# Tuning a minibinder against a bacterial DNA-binding response regulator

The target was a bacterial DNA-binding response regulator.

Target sequence: MIRALIAGRTRVHREALAVALSQARGVRVLGTASHREEILTRLAEAPPDIVLVDFVMPEAASIVAEIRRRTPSVKVVAITLGETETEVIQLAEAGVAGYVLPDGSLDDLVIAVESAVRGELYCPPRVAFTLLRRVGAIALGKARNKKAEEDEHSPIHALTDRERQILQLVDLNLSNKQIARHLGIEVATAKNHVHNILQKLHVHRRIDASSWYRQGGFHLKLET

Starting binder: MSRREARRQARALVRPLAGQLIRQYEAIPEYQALSRRERRLLYRYLRKMARRSVRHLARLLRQRGSISREQAKLLVEVEMDDALEEFRQAR

Co-folded model of the target and the binder:
């Protein structure tokens, strides 16, 4: 019997997943959590075998990393994520044990959960290919040790999780008012976050931050 | 990319994403508690949300040539949040 905690910001998604998984043989849903602090509290009280994480980037990666740091025995499966190379890699670096796409079936989810508990990876082929390419890029980076040090000092690593969330929204050319409403914060706070992002990225305008973000912000090269 | 092609691609991306978000909202207690008049008003705002999403996404497509489904989803989610807030203040 696999004990699962369902963590996600969207209540409808959490409740739907909880109902669906409770009907699956071999999985018991211990409960749900809506935010980081609630997740950590649940982990401290009674650690599950699996946490299903349904949060947007970069919050999702931050939560995965925290769970793995505090409770290494707990496996984490990312739900509704993993469509971009950046998101796939960031979740992998955080220690995720599985990926399920938004259009995945209940069967896909159950298999991913069972595989994660067994120490096996279940994920879409595109995700698997992205991970395989990353392994190749790492091997090339080991031959160039100075490049690895430069990558560690990339400005993207200086951004907080909230700042990374906001950068995604800035990249979509959304206003500070829209960003504030979406995140549930004051407009002045959103403006301050944008200012801090610009300073950390060493750019002068938000359009420049968007351009930096689109260029990948990391040094992975594609082989032909 | 022409304006016409960008708008066509934007509509193709927005339609299923907006539909999914609307169905999710229709399943929660807030929607179930709405009167018939309030639901008519809601759908006016949801149609506005869809139009704004298409317009915004079309501009991005013209700038960039492509946009990921995850980026389109995030954009539509933000427009949905705006529309719901406007509806709640108007009801």
């Amino acid at each position: 019997m696999i004990r699962a905690l369902i963590a996600g910001r969207t209540r409808v998604h959490r409740e739907a997943l909880a109902v669906a998984l409770s009907q699956a043989r071999g999985v018991r849903v211990l409960g749900t959590a809506s935010h980081r602090e609630e997740i950590l509290t649940r982990l401290a009280e009674a650690p599950p075998d699996i946490v299903l994480v349904d949060f947007v980037m970069p919050e999702a990666a931050s939560i995965v990393a925290e769970i793995r740091r505090r409770t290494p025995s707990v496996k984490v499966v990312a739900i509704t994520l993993g469509e971009t190379e950046t998101e796939v890699i960031q979740l992998a670096e955080a220690g995720v044990a599985g990926y399920v796409l938004p259009d995945g079936s209940l069967d896909d989810l159950v298999i991913a959960v069972e595989s994660a508990v067994r120490g096996e990876l279940y994920c879409p082929p595109r995700v698997a290919f992205t991970l395989l390419r990353r392994v190749g890029a790492i091997a090339l980076g080991k031959a160039r040790n100075k490049k690895a040090e430069e990558d560690e000092h990339s400005p993207i690593h200086a951004l907080t999780d909230r700042e990374r969330q906001i950068l995604q929204l800035v990249d979509l050319n959304l206003s500070n008012k829209q960003i504030a409403r979406h995140l549930g914060i004051e407009v002045a706070t959103a403006k301050n976050h944008v200012h801090n992002i610009l300073q950390k990225l060493h750019v002068h305008r938000r359009i420049d931050a968007s351009s930096w973000y689109r260029q990948g912000g990391f040094h992975l090269k594609l082989e032909t | 990319m022409s304006r016409r092609e960008a708008r066509r691609q934007a509509r193709a991306l927005v339609r299923p994403l907006a539909g999914q978000l609307i169905r999710q909202y229709e399943a929660i207690p807030e929607y179930q508690a709405l009167s018939r008049r309030e639901r008519r008003l809601l759908y006016r705002y949801l149609r506005k949300m869809a139009r704004r999403s298409v317009r915004h996404l079309a501009r991005l497509l013209r700038q960039r040539g492509s946009i990921s489904r995850e980026q389109a989803k995030l954009l539509v989610e933000v427009e949905m949040d705006d529309a719901l807030e406007e509806f709640r203040q108007a009801r």

Every structure and binding outcome described here was predicted by computer, and none was measured.

1. Following S68E, predicted binding to the target was essentially unaltered. Position 68 sat in a binder loop, where neither serine nor glutamate made lasting contact with the target, so the new charge probably had little to act on. The starting design remained the reference, the best design so far and the base for the next mutant.

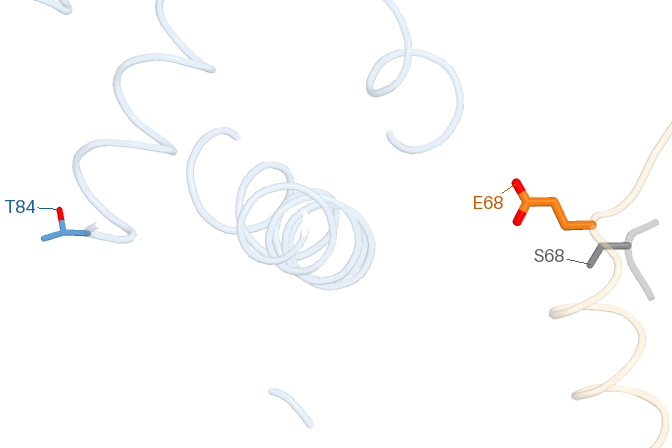
S68E with target T84, showing the old side chain in gray, the new one in orange and the target in blue. In every panel, a dashed line is a polar contact in that particular model; some don't hold up in repeat predictions, and the text doesn't count them.

2. With L74F/L75Q, the binder was expected to bind much less tightly. Both leucines belonged to binder helix 4, where L74 had nestled against target L169 and L172 while L75 only grazed L172. The mutant could not be placed reliably on the target. A bulky ring may have crowded this hydrophobic patch, or a polar glutamine may have suited it poorly, but the two effects could not be separated. Neither swap was kept.

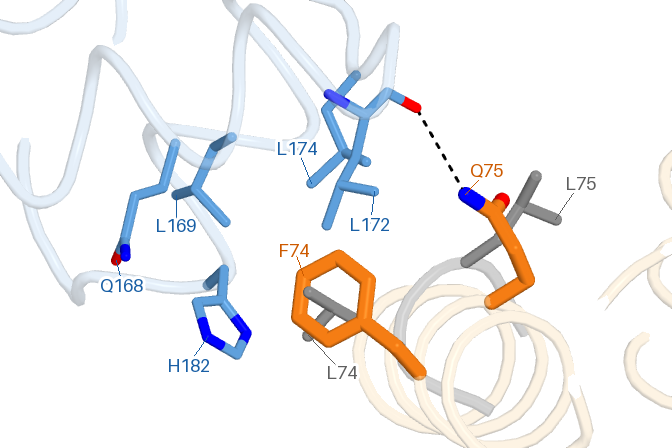
L74F/L75Q with target Q168, L169, L172, L174 and H182.

3. Once E70Y/L74V was in the sequence, predicted affinity was lower. Binder E70, also in helix 4, had no regular partner on the target, whereas L74 had lain against target L169 and L172. Valine may have been too short to reach them, though the mutant's position was uncertain and the tyrosine could have contributed. The reference stayed as it was.

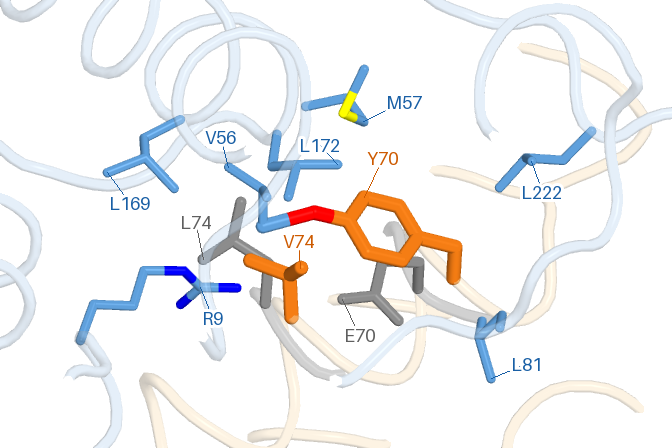
E70Y/L74V with target residues including L169 and L172.

4. Following L60A/Q71D, modelled binding was sharply reduced. Binder L60 in helix 3 and Q71 in helix 4 had both touched target L172, and Q71 had also hydrogen-bonded to target D171. No dependable arrangement emerged for the mutant. Alanine removed most of a hydrophobic side chain, and aspartate put a negative charge where the acidic D171 might repel it. Either could explain the loss, and both were dropped.

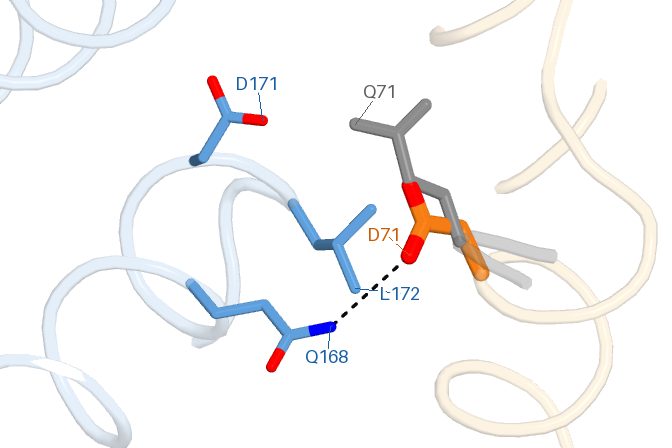
Q71D with target Q168, D171 and L172.

5. With L74Y alone, the binder was expected to bind far less tightly. Leucine's fit against target L169 and L172 gave way to a complex too uncertain to interpret. Taken with the phenylalanine and valine mutants, this suggested that the site favored leucine's particular size and shape. L74 stayed.

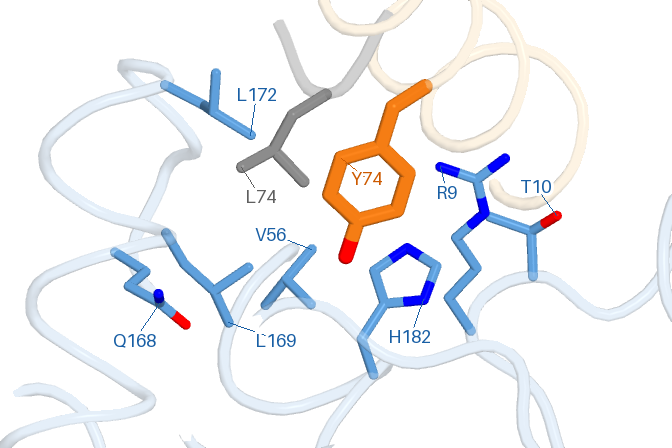
L74Y with target residues including Q168, L169, L172 and H182.

6. Once L60W was in place, computed affinity was much lower. The leucine in binder helix 3 had rested on target L172, and the tryptophan version found no convincing way to dock. Although both residues are hydrophobic, the large, rigid indole probably needed more room than the site offered. The swap was discarded.

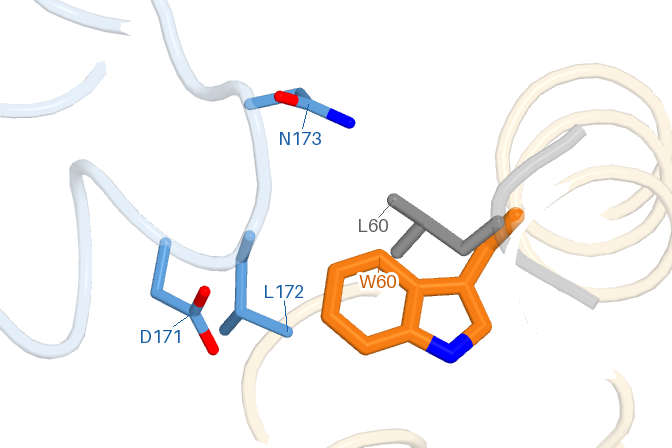
L60W with target D171, L172 and N173.

7. Following D82N, predicted binding was reduced. In binder helix 4, D82 had formed a hydrogen bond with target Q178 and a salt bridge with target R181. Asparagine, similar in shape but neutral, merely leaned on R181, and the binder shifted. Losing those polar interactions probably explained the drop in this background, and the reference kept its aspartate.

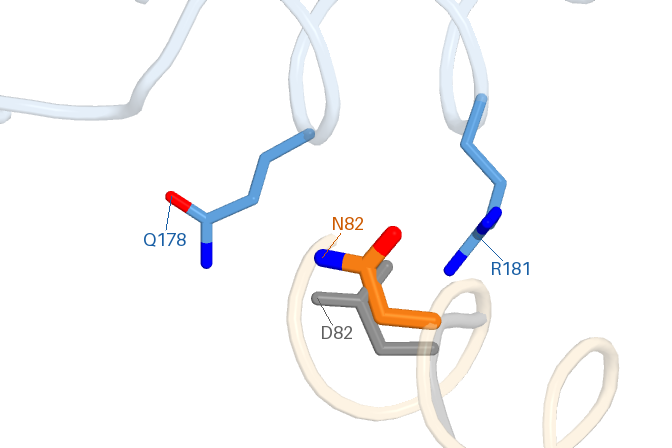
D82N with target Q178 and R181.

8. With R64E, the binder was expected to hold the target far more weakly. R64, in binder helix 3, had made a salt bridge to target D171 and a hydrogen bond to its backbone, while lying against the positively charged target R214. Glutamate might have suited R214, but the mutant had no trustworthy placement. The pairing with D171 apparently mattered more than any repulsion between the arginines, and R64 was retained.

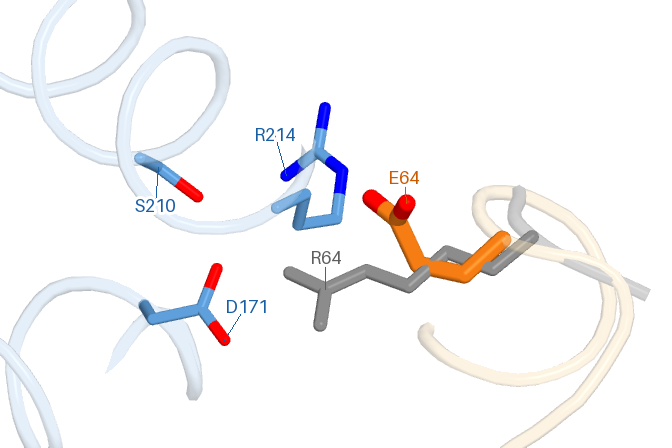
R64E laid onto the earlier design's pose, with target D171, S210 and R214.

9. Once S68N/D82Q was in the sequence, predicted affinity was lower. Binder loop position 68 still had no steady partner. Q82 preserved the hydrogen bond to target Q178 and touched target R181, but could not form the salt bridge. The binder shifted and its Q63 gained a hydrogen bond to target N173, which seemingly did not make up the difference. Neither swap was carried forward.

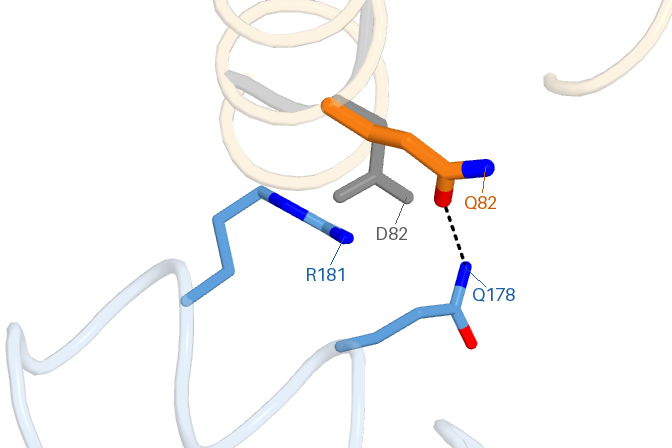
D82Q with target Q178 and R181.

10. Following E85W, modelled binding was enhanced. E85, in binder helix 4, had touched target R181 without forming a salt bridge. Tryptophan lay against the same residue, and the binder's position changed. A broad aromatic ring can cover an arginine side chain and interact favorably with its charge, which may explain the gain. This mutant became the reference.

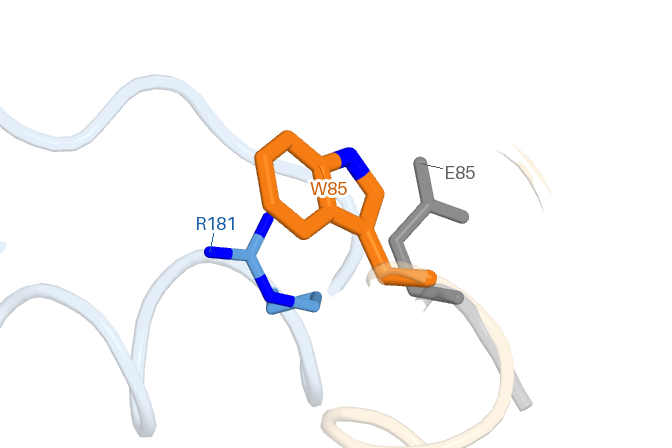
E85W with target R181.

11. With L60W added to the new reference, the binder was expected to bind much less tightly. Where leucine had touched target L172, tryptophan reached target D171 as well. However, the binder moved, and its R64 and Q71 both lost their hydrogen bonds to D171. The extra bulk seemed to gain contact at the expense of its neighbors, so L60 stayed.

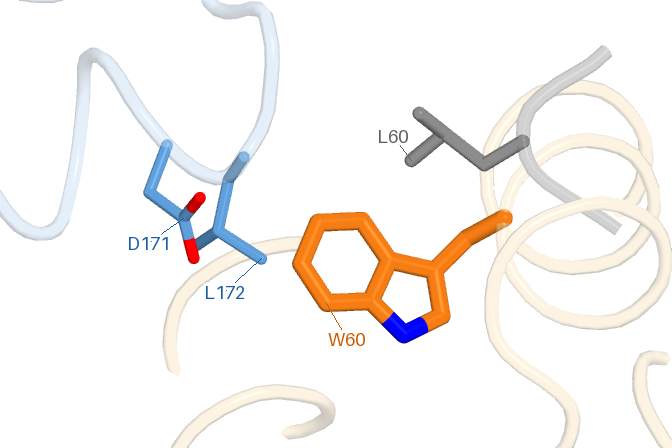
L60W with target D171 and L172.

12. Once E77R/D82N was in the sequence, computed affinity was higher. In binder helix 4, R77 settled against target H182, which glutamate had only brushed. N82 gave up the salt bridge to target R181 but lay against it and target Q178, hydrogen-bonding to the latter's backbone. The binder shifted, and its E86 formed a salt bridge with R181. That replacement may explain why asparagine was acceptable here after faring poorly in mutant 7, though neither swap could be credited alone. Both joined W85 in the reference.

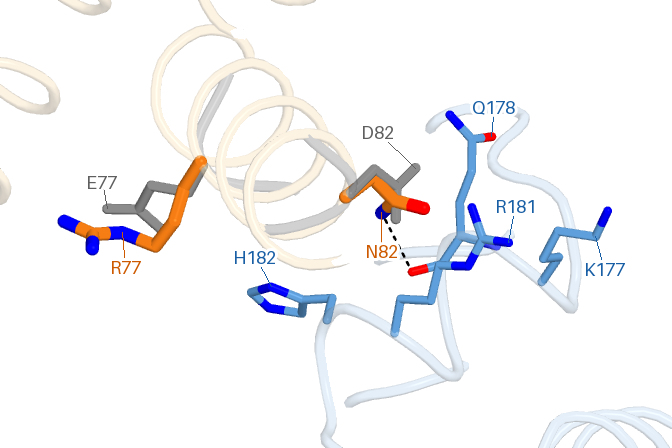
E77R/D82N with target K177, Q178, R181 and H182, the old binder laid onto the new pose.

13. Following E70K, predicted binding was about the same. Neither side chain at this helix 4 position engaged the target consistently, which probably explained why even a charge reversal mattered so little. The reference was unchanged.

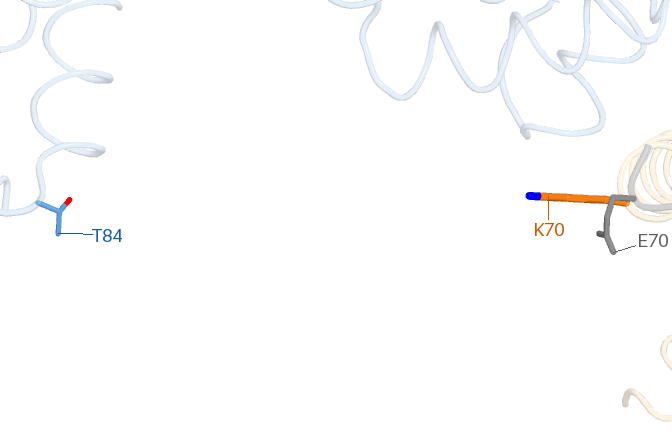
E70K with target T84.

14. With D81N/N82D, the binder was expected to bind far less tightly. Position 81 in helix 4 kept its hydrogen bond to target H182, and D82 recovered its original bonds to target Q178 and R181. Meanwhile, binder E86 lost its salt bridge to R181, and binder V78 lost contact with Q178. Moving the negative charge along by one residue may have disrupted the surrounding network, although the loss could not be assigned to either swap. Both were rejected.

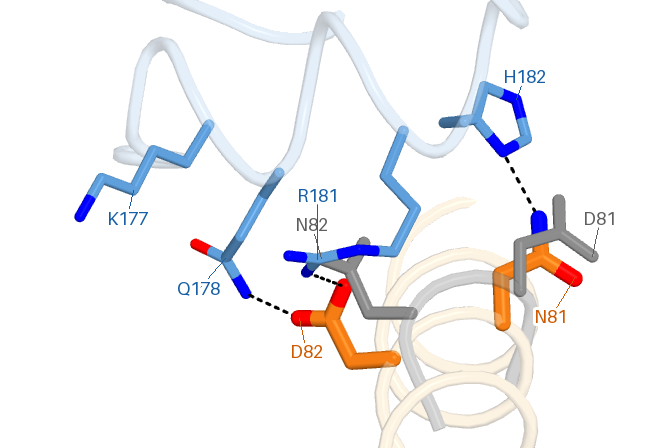
D81N/N82D with target K177, Q178, R181 and H182.

15. Once E79F was in place, predicted affinity was higher. The glutamate in binder helix 4 had hydrogen-bonded to target Q178. Phenylalanine instead rested on target L174, while binder H56 lost its contact with that leucine. Covering a hydrophobic side chain with a nonpolar ring was apparently worth more than the contacts given up. The mutant became the reference.

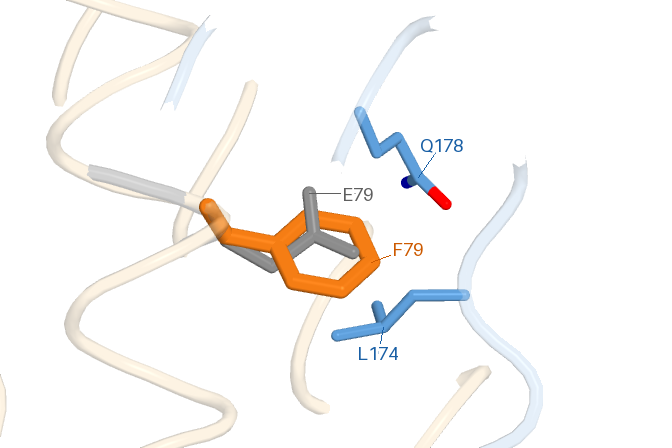
E79F with target L174 and Q178.

16. Following F79E/W85E, modelled binding was greatly reduced. Binder E79 traded the contact with target L174 for its old hydrogen bond to target Q178, and binder H56 returned to L174. E85 made no lasting contact where tryptophan had covered target R181. Undoing both swaps thus supported what each had suggested separately, and the two aromatic residues stayed.

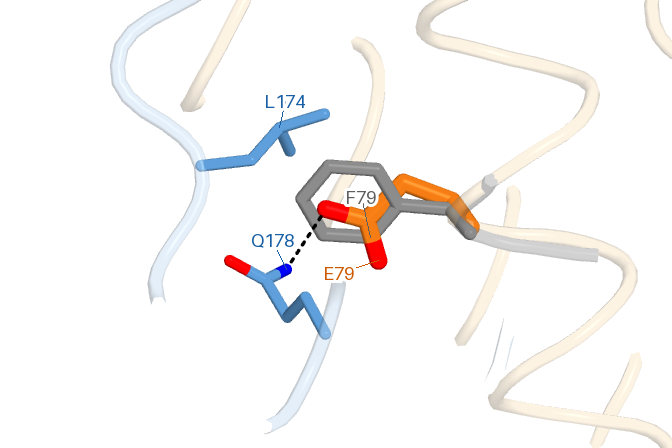
F79E with target L174 and Q178.

17. With L75I, the binder was expected to bind about as tightly. In the reference, this helix 4 leucine touched target L174, whereas isoleucine touched target L172. One hydrophobic contact seemed to stand in for another, and the swap was not adopted.

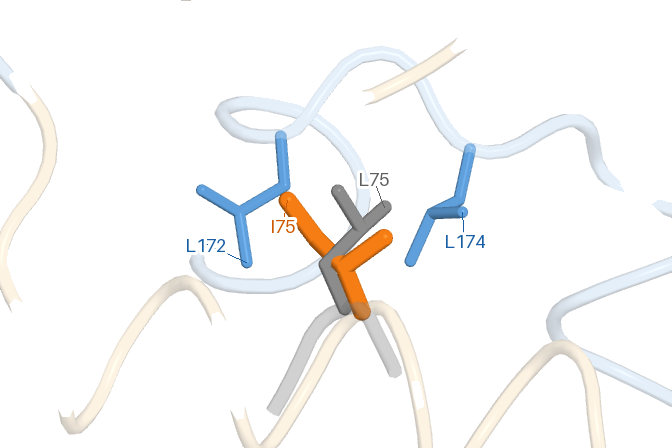
L75I with target L172 and L174.

The best design was mutant 15, which carried E77R/E79F/D82N/E85W. It was predicted to bind far better than the starting design, and its interface was modelled with confidence.

Final binder: MSRREARRQARALVRPLAGQLIRQYEAIPEYQALSRRERRLLYRYLRKMARRSVRHLARLLRQRGSISREQAKLLVRVFMDNALWEFRQAR

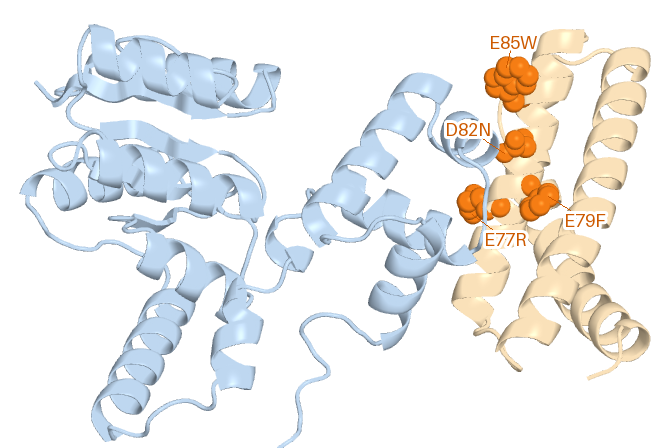
The whole final complex, with the target in pale blue, the binder in pale orange and the side chains that differ from the start as orange spheres.

What this target wanted, according to the predictions, was well-fitted hydrophobic cover for its L169, L172 and L174. Binder L60, L74, L75, V78 and F79 supplied it, with Q71 also touching target L172. Leucine was favored at binder positions 60 and 74, position 75 accepted leucine or isoleucine, and phenylalanine did better than glutamate at 79. Beside this patch, binder R64 paired with target D171, and binder H56 hydrogen-bonded to the backbone of target L172. H56 and V78 were never swapped, so their roles were inferred from contacts alone.

Around target Q178, R181 and H182, the predictions favored a mix of aromatic and polar side chains. Binder W85 and E86 engaged R181, binder R77 and D81 met H182, and binder N82 bonded to the backbone of Q178. Asparagine at 82 was favored only alongside R77 and W85, so these residues are best treated as a set.

The predictions argued against large aromatic rings at binder positions 60 and 74, an acid at 64, and moving the negative charge from 81 to 82. Smaller residues at 60 or 74, aspartate at 71 and glutamine at 75 were also suspect, though each was tried only with another swap. Changing the charge at binder positions 68 and 70 offered no predicted gain.